# Nanobody substitutions against flagellar protein FlaF

The target is flagellar protein FlaF from Hyphomicrobiales.

Target sequence: MYQNRYEEIVESSSKTERENEGLALDRSIEMMEKAQETGMASPEAIEAQFFINRLWMFFLEDLSSPTNALPEQIRADVISIGIWILREVEQIRQGQSADFLGVIEVSRAIREGLR

Starting nanobody, numbered sequentially along the chain: EVQLLESGGGEVQPGGSLRLSCAASGSTLGNYLMSWYRQAPGKQREWVSTITSSGITFYAESVKGRFTISRDNAKNTLYLQMSSLRAEDTAVYYCARPSTDRLEEGYVDEYWGQGTLVTVKP

Co-folded model of the target and the binder:
Amino acid sequence: MYQNRYEEIVESSSKTERENEGLALDRSIEMMEKAQETGMASPEAIEAQFFINRLWMFFLEDLSSPTNALPEQIRADVISIGIWILREVEQIRQGQSADFLGVIEVSRAIREGLR
Amino acid sequence: EVQLLESGGGEVQPGGSLRLSCAASGSTLGNYLMSWYRQAPGKQREWVSTITSSGITFYAESVKGRFTISRDNAKNTLYLQMSSLRAEDTAVYYCARPSTDRLEEGYVDEYWGQGTLVTVKP
Repeated sequence: MYQNRYEEIVESSSKTERENEGLALDRSIEMMEKAQETGMASPEAIEAQFFINRLWMFFLEDLSSPTNALPEQIRADVISIGIWILREVEQIRQGQSADFLGVIEVSRAIREGLR
Repeated sequence: EVQLLESGGGEVQPGGSLRLSCAASGSTLGNYLMSWYRQAPGKQREWVSTITSSGITFYAESVKGRFTISRDNAKNTLYLQMSSLRAEDTAVYYCARPSTDRLEEGYVDEYWGQGTLVTVKP
């Protein structure tokens, strides 16, 4: 059950928090792009998988709060995208998906929406 | 029990078109992001396209401009309209829906269909 004062948190620190979220997405994209160069079995790919999993678990917990300030339709879309990203990363970890290209494409779209 | 059933595959000439369908039972699709994947013989499964519950779409670079994903929530059905087909589009196509049963444990599983074969003649 998500219960939180996201709107209070957003009002008190929202600019810095959105900048940090954007930077974390930028880092995730950079890590995935590097993993595409080094190979999906490389240490870089393993690091990218771990980082993305932790990042999106954090985002999903925050987005699921009833006090989140984002409009409901946008919030629902980003939640569903995050769930998909976690599944795609798991398939990459299990050797069942060939690359990060889909996660990169979707992550860029979300990053653009944070501007 | 959630079940996904793909249909609409077949043989087609290069440049041709096909429309794939994915019918769901045991769950409504309306609140879920849905995806298409494909797997050519001897290759790993490849992401093709994704549509959110509100209709936002994403495509793999290899299919942009040629494939269109859509959904009809009243019919509980996902579609993939494929145009300008090429030999490299030959694959078994699968639809998928995420499962969130174990999300708080850090796991996301998926429901998959059995697939439908698309063959683009050389």

All structures and binding outcomes here are computed predictions, and none comes from an assay.

## Design 1: Leu33Trp, Leu103Phe and Asp109Asn

In this variant, the binder's predicted hold on FlaF is much weaker. At the start, binder Leu33 rests against FlaF Ser80, Ile81 and Trp84, binder Leu103 grazes FlaF Leu60 and Ile83, and binder Asp109 has no stable partner. The new aromatic rings may be too bulky, but the variant cannot be placed reliably, and no single substitution can be blamed.

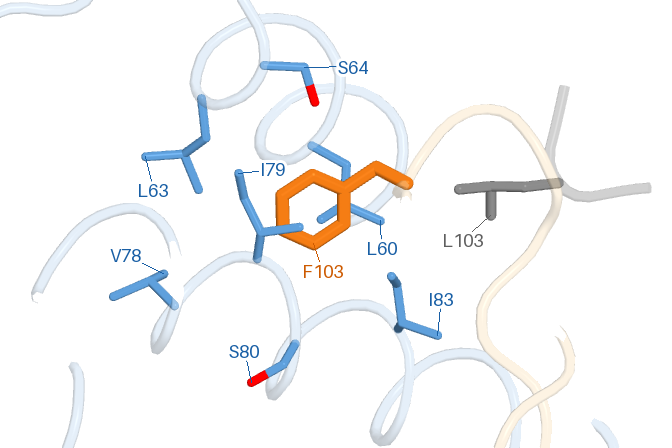
Leu103Phe is overlaid on the earlier pose near FlaF Leu60, Ile79 and Ile83, with the old side chain gray, the new one orange and target residues blue. In every panel, a dashed line is a polar contact in that particular model; a bond that most other predictions lack is treated as absent in the text.

## Design 2: Leu103Ser, Val108Glu and Asp109Tyr

Once these substitutions are made, the binder is expected to grip FlaF far more tightly than the starting design does. Binder position 103 gives up its light touch on FlaF Leu60 and Ile83, and none of the three new CDR3 residues holds a steady contact, so the contacts do not explain the gain. All three are carried forward in the best design so far.

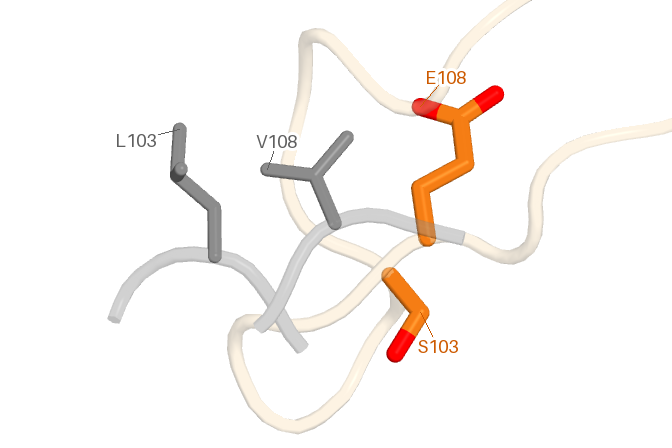
Leu103Ser and Val108Glu are shown with the old binder overlaid on the new pose and no FlaF residue near enough to draw.

## Design 3: Phe58Ile

Modelling Phe58Ile suggests poorer binding. In CDR2, binder Phe58 covers FlaF Ile81, Val106 and Ala109. Isoleucine keeps the last two and meets FlaF Glu105, but misses Ile81, while binder Tyr37 stops resting against FlaF Glu88. The ring probably spans this nonpolar patch better, and Phe58 stays.

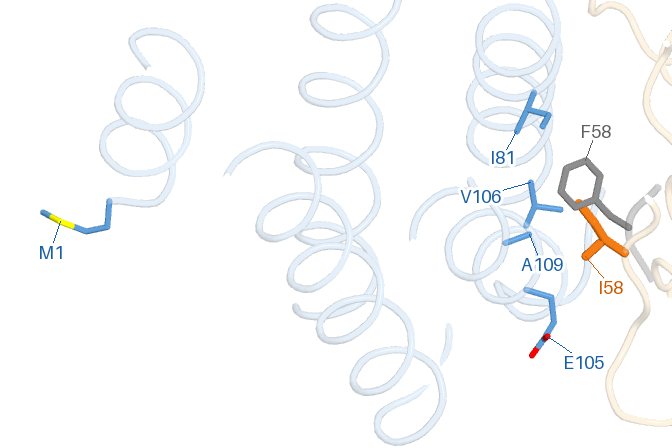
Phe58Ile is shown with FlaF Ile81, Glu105, Val106 and Ala109.

## Design 4: Leu33Pro

Adding Leu33Pro should make binding far weaker. Leucine in CDR1 fits against FlaF Ser80, Ile81 and Trp84, whereas the proline variant finds no dependable binding position. Proline has less reach and restricts the backbone, either of which could spoil that fit, so Leu33 is kept.

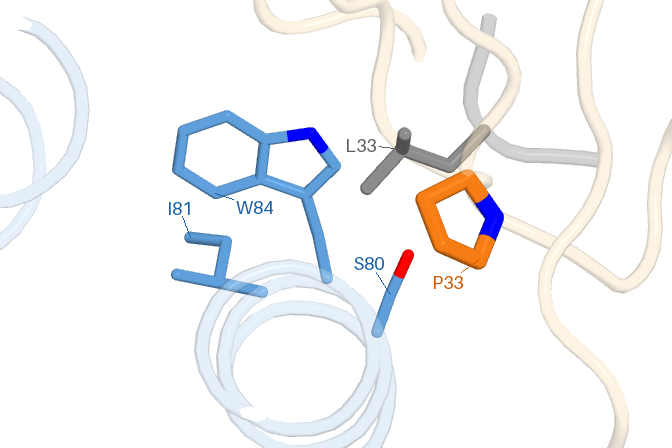
Leu33Pro is shown with FlaF Ser80, Ile81 and Trp84.

## Design 5: Thr52Asn, Ile56Asn and Pro98Gln

These substitutions are predicted to leave the binder much less able to bind FlaF. Beforehand, binder Thr52 hydrogen-bonds to FlaF Asp77 and lies against its Ile81, binder Ile56 brushes the same aspartate, and binder Pro98 meets FlaF Trp84 and Arg87. Polar amides may suit this partly nonpolar surface poorly, but the variant's placement is too uncertain to tell. None is retained.

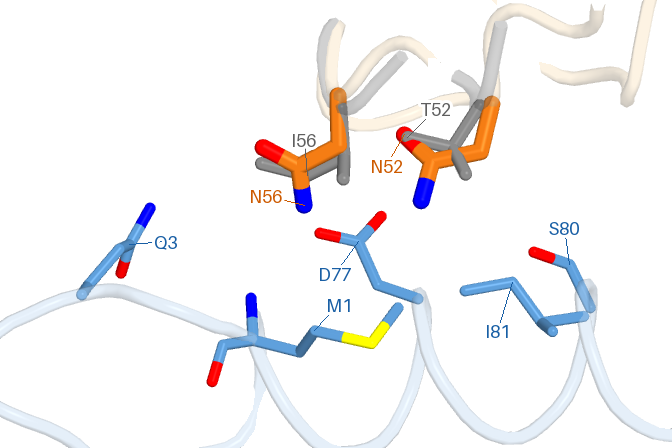
Thr52Asn and Ile56Asn are overlaid on the earlier pose near FlaF Asp77, Ser80 and Ile81.

## Design 6: Ser103Leu

In the Ser103Leu variant, predicted recognition of FlaF improves on the best design so far. Serine has no steady partner, whereas the restored leucine settles against FlaF Met57 and Leu60, and binder Tyr107 gains contact with FlaF Leu86. This hydrophobic burial appears to outweigh the contacts lost by binder Tyr37 with FlaF Arg87 and Glu88, and by binder Pro98 with FlaF Trp84. Leu103 is carried forward with Glu108 and Tyr109.

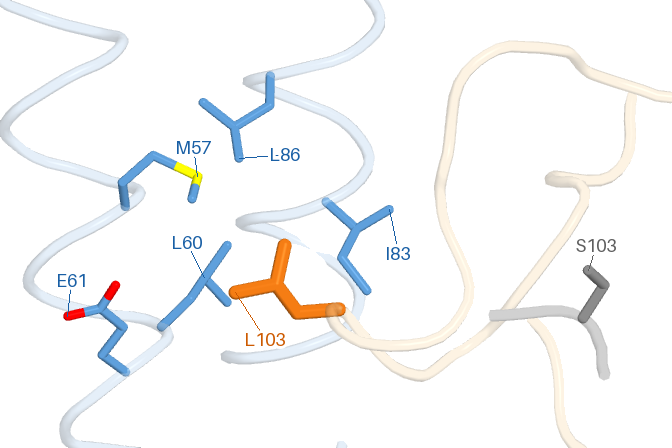
Ser103Leu is shown near FlaF Met57, Leu60 and Leu86, with the old binder overlaid on the new pose.

## Design 7: Leu33Thr, Tyr59Lys and Thr100Asn

In this variant, the binder's modelled hold is much weaker. Binder Thr33 only skims FlaF Ser80, where leucine also covers Ile81 and Trp84. Binder positions 59 and 100 remain in marginal contact with FlaF Glu105 and Ile83, respectively. Binder Thr52 loses its hydrogen bond to FlaF Asp77, and binder Leu103 leaves FlaF Met57. The contacts point toward position 33, though this design does not isolate it, and all three substitutions are dropped.

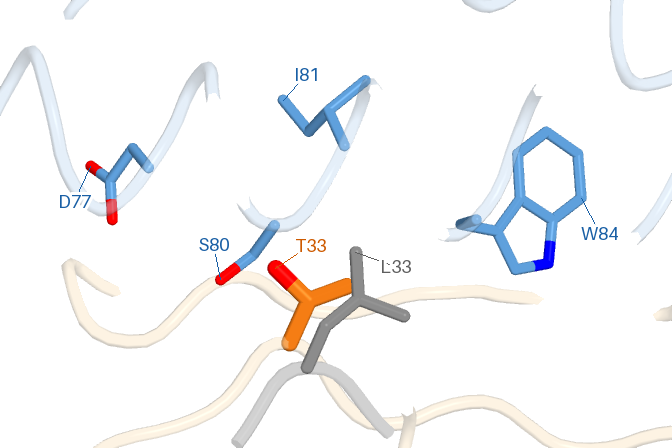
Leu33Thr is shown with FlaF Asp77, Ser80, Ile81 and Trp84.

## Design 8: Glu108Val

Once Glu108Val is made, the binder is expected to grip far more loosely than the best design so far. Valine leans against FlaF Arg87 but lacks the backbone hydrogen bond that binder Glu108 makes to it. Binder Leu103 and Tyr107 also lose FlaF Met57 and Leu86, respectively. Since the bond involves the backbone, glutamate may help through loop shape or through its negative charge near the arginine. Glu108 stays.

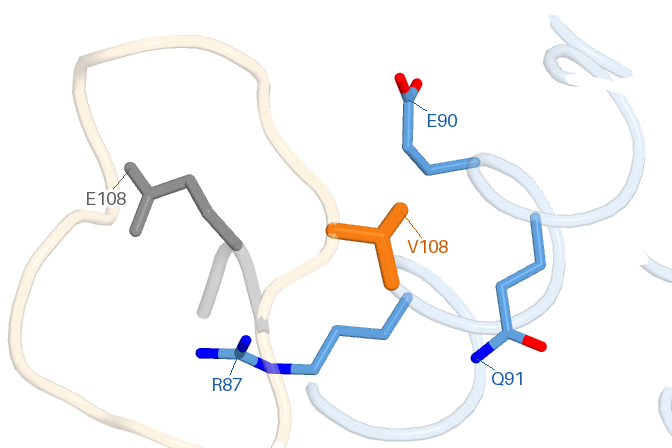
Glu108Val is shown with FlaF Arg87, Glu90 and Gln91.

## Design 9: Ile56Arg, Asp101Pro and Leu103Gly

Modelling this combination suggests much poorer binding. Binder position 56 still only brushes FlaF Asp77, binder Pro101 sits more firmly on FlaF Ile83 than aspartate does, and binder Tyr37 gains a hydrogen bond to FlaF Arg87. However, binder Gly103 has no side chain to cover FlaF Met57 and Leu60, and binder Tyr107 leaves FlaF Leu86. Lost hydrophobic contact is a plausible cause, and the combination is set aside.

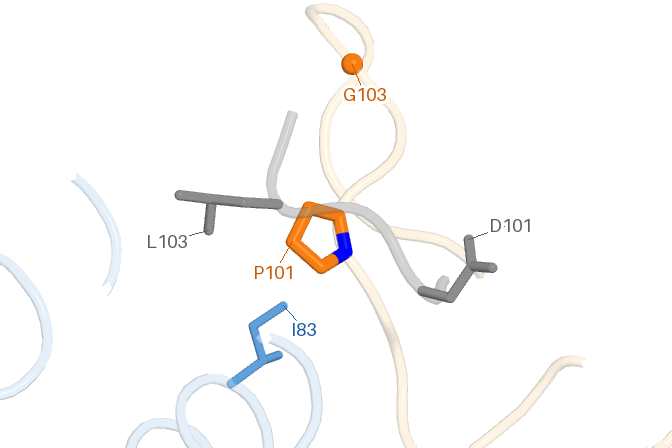
Leu103Gly and Asp101Pro are shown near FlaF Ile83, with the old binder overlaid on the new pose.

## Design 10: Arg102Asp

Adding Arg102Asp is predicted to weaken binding. Binder Arg102 only grazes FlaF Ile83, and aspartate makes no lasting contact. Although binder Pro98 regains FlaF Trp84, binder Arg45, Leu103 and Tyr107 lose FlaF Gln91, Met57 and Leu86, respectively. Reversing the charge may shift CDR3, so Arg102 remains.

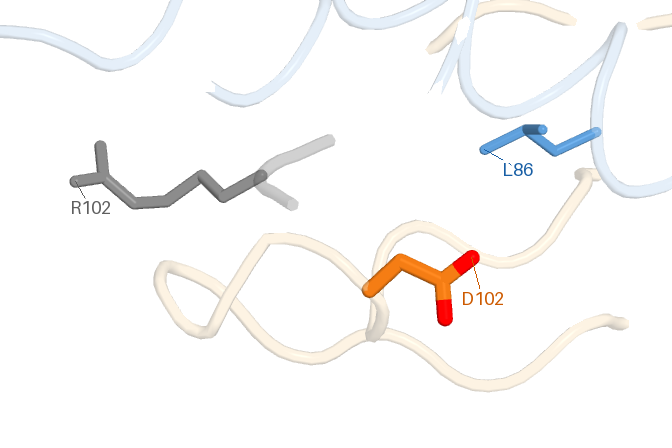
Arg102Asp is shown near FlaF Leu86, with the old binder overlaid on the new pose.

## Design 11: Glu110Thr

Glu110Thr is expected to leave the binder less able to bind. Binder Glu110 lies along FlaF Arg87 and hydrogen-bonds to its Gln91, while the shorter, neutral threonine scarcely reaches the arginine. Binder Leu103 and Tyr107 lose FlaF Leu60 and Leu86. New hydrogen bonds, from binder Arg45 to the FlaF Gln96 backbone and from the binder Thr100 backbone to FlaF Arg87, apparently do not compensate. Glu110 is kept.

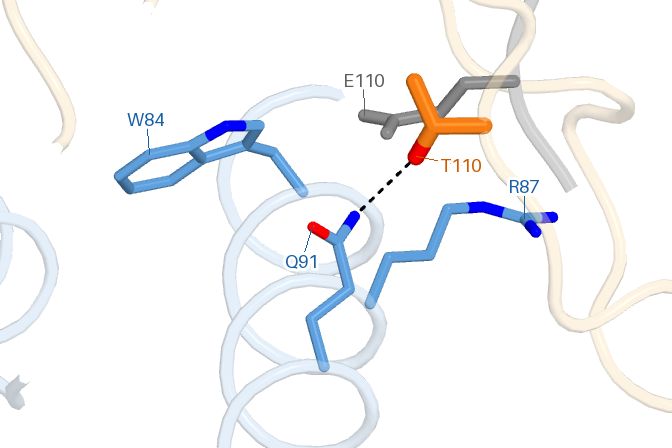
Glu110Thr is shown with FlaF Trp84, Arg87 and Gln91.

## Design 12: Thr52Phe

In the Thr52Phe variant, computed recognition is far poorer than in the best design so far. Threonine offers a hydrogen bond to FlaF Asp77 and a compact fit against its Ile81. Phenylalanine has no hydroxyl and probably crowds the site, although the variant yields no trustworthy complex to confirm this. Thr52 stays.

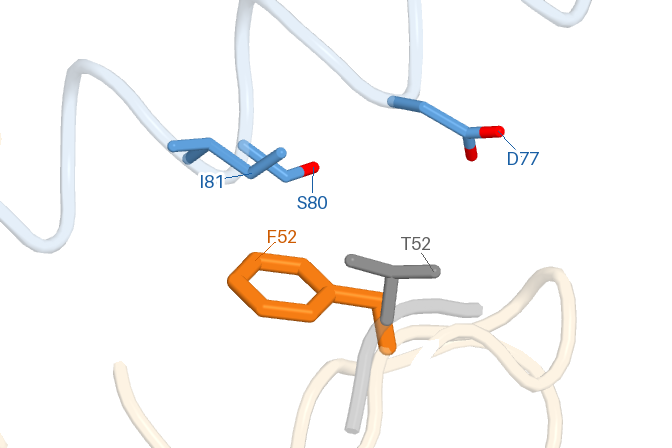
Thr52Phe is shown with FlaF Asp77, Ser80 and Ile81.

## Design 13: Leu33Thr

With Leu33Thr alone, the binder's predicted hold is much weaker. The smaller, more polar threonine loses FlaF Ile81 and only skims its Ser80 and Trp84. Binder Pro98 gains FlaF Arg87, but the hydrogen bond from binder Thr52 to FlaF Asp77 again disappears, suggesting that leucine also helps seat CDR2. This substitution could by itself account for design 7, and it is not kept.

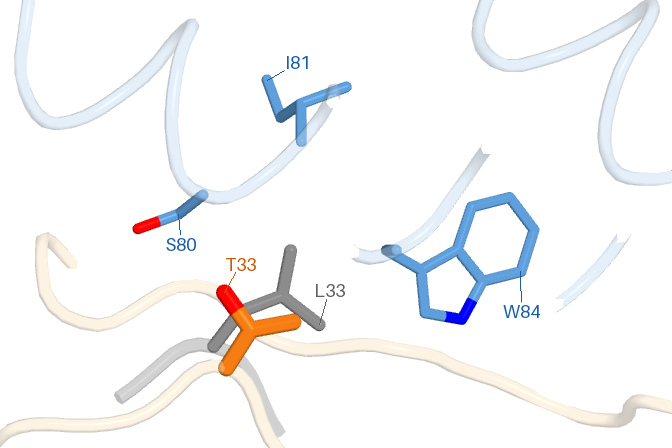
Leu33Thr is shown with FlaF Ser80, Ile81 and Trp84.

## Design 14: Thr50Ser, Ser54Pro and Tyr59Ser

Once these substitutions are made, the modelled grip is far looser. Beforehand, binder Thr50 and Tyr59 lightly touch FlaF Trp84 and Glu105, while binder Ser54 rests on FlaF Gln73 and hydrogen-bonds to its Asp77. Proline removes that hydroxyl and may distort CDR2, but the variant's position is unresolved and the three effects cannot be separated. None goes forward.

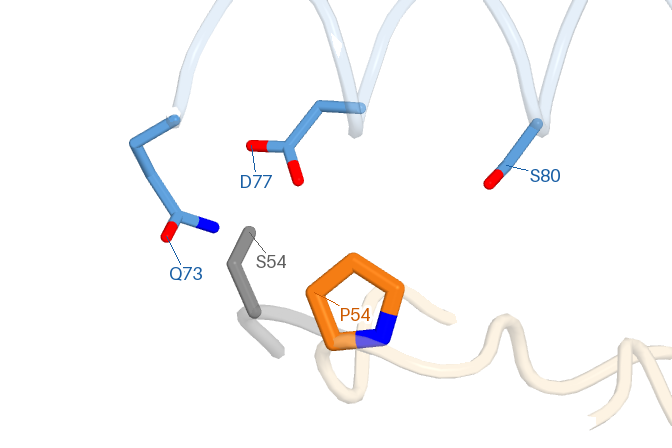
Ser54Pro is shown with FlaF Gln73, Asp77 and Ser80.

## Design 15: Arg102Leu, Glu104Pro and Tyr109Arg

Modelling these substitutions suggests much poorer binding. Binder Leu102 engages FlaF Leu60 and Ile83, and binder Pro98 regains FlaF Trp84, but binder Leu103 and Tyr107 come away from FlaF Met57, Leu60 and Leu86. Binder positions 104 and 109 also lose faint contacts with FlaF Ser64 and Arg87. CDR3 seems to rearrange unfavorably, and the variant is dropped.

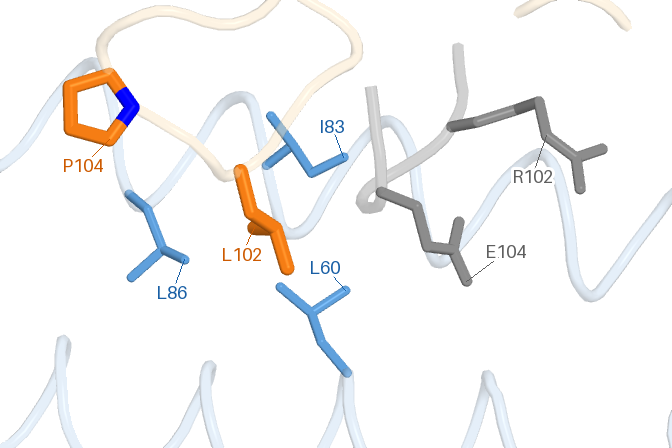
Arg102Leu and Glu104Pro are shown near FlaF Leu60, Ile83 and Leu86, with the old binder overlaid on the new pose.

## Design 16: Leu103Gln

Adding Leu103Gln is expected to weaken binding. Glutamine does not maintain leucine's contacts with FlaF Met57 and Leu60, and binder Tyr107 loses FlaF Leu86. As with serine, a polar side chain seems ill suited to this hydrophobic patch, so Leu103 remains.

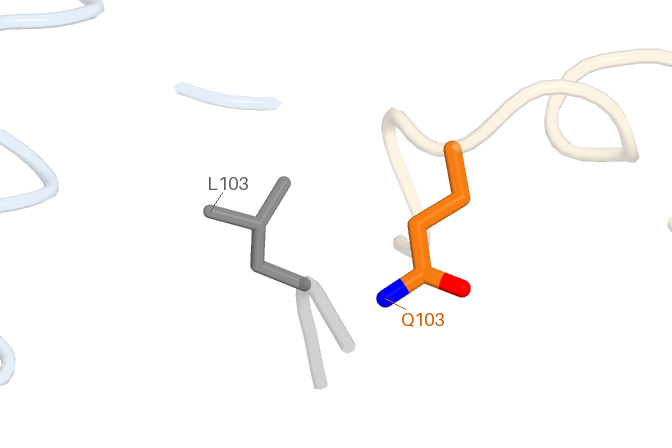
Leu103Gln is shown with the old binder overlaid on the new pose and no FlaF residue near enough to draw.

## What FlaF wants from a binder

The best design overall is design 6: EVQLLESGGGEVQPGGSLRLSCAASGSTLGNYLMSWYRQAPGKQREWVSTITSSGITFYAESVKGRFTISRDNAKNTLYLQMSSLRAEDTAVYYCARPSTDRLEEGYEYEYWGQGTLVTVKP

It differs from the start by Val108Glu and Asp109Tyr and is predicted to bind far better, with a confidently modelled interface. Reverting Glu108 supports its importance, whereas Tyr109 is never tested alone.

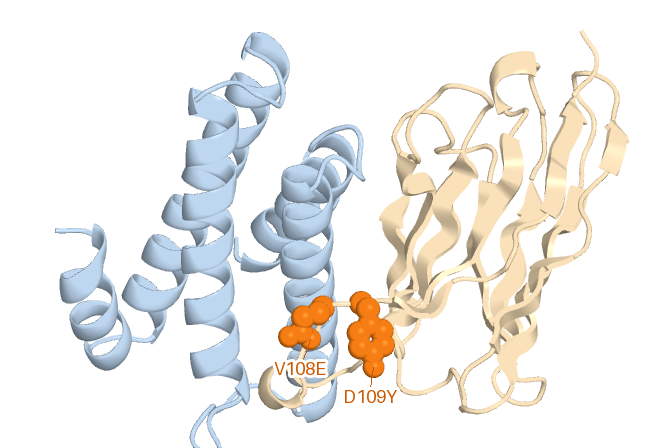
The final complex shows FlaF in pale blue and the binder in pale orange, with the Val108Glu and Asp109Tyr side chains as orange spheres.

The predictions favor hydrophobic cover around FlaF Ile81, Trp84 and Val106, supplied by binder Leu33 and Phe58 alongside Trp47. Next to it, the small hydroxyl side chains of binder Thr52 and Ser54 suit FlaF Asp77. Binder Tyr37, Gln44, Arg45 and Lys64 add polar framework contacts, though these, like Trp47, are never varied.

In CDR3, the predictions favor leucine at 103 against FlaF Met57 and Leu60, glutamates at 108 and 110 beside FlaF Arg87, and a loop shape that keeps binder Tyr107 on FlaF Ile83 and Leu86. They disfavor threonine or proline at binder position 33, a bulky ring at 52, isoleucine in place of the ring at 58, aspartate at 102, polar side chains at 103, and short neutral replacements for either glutamate.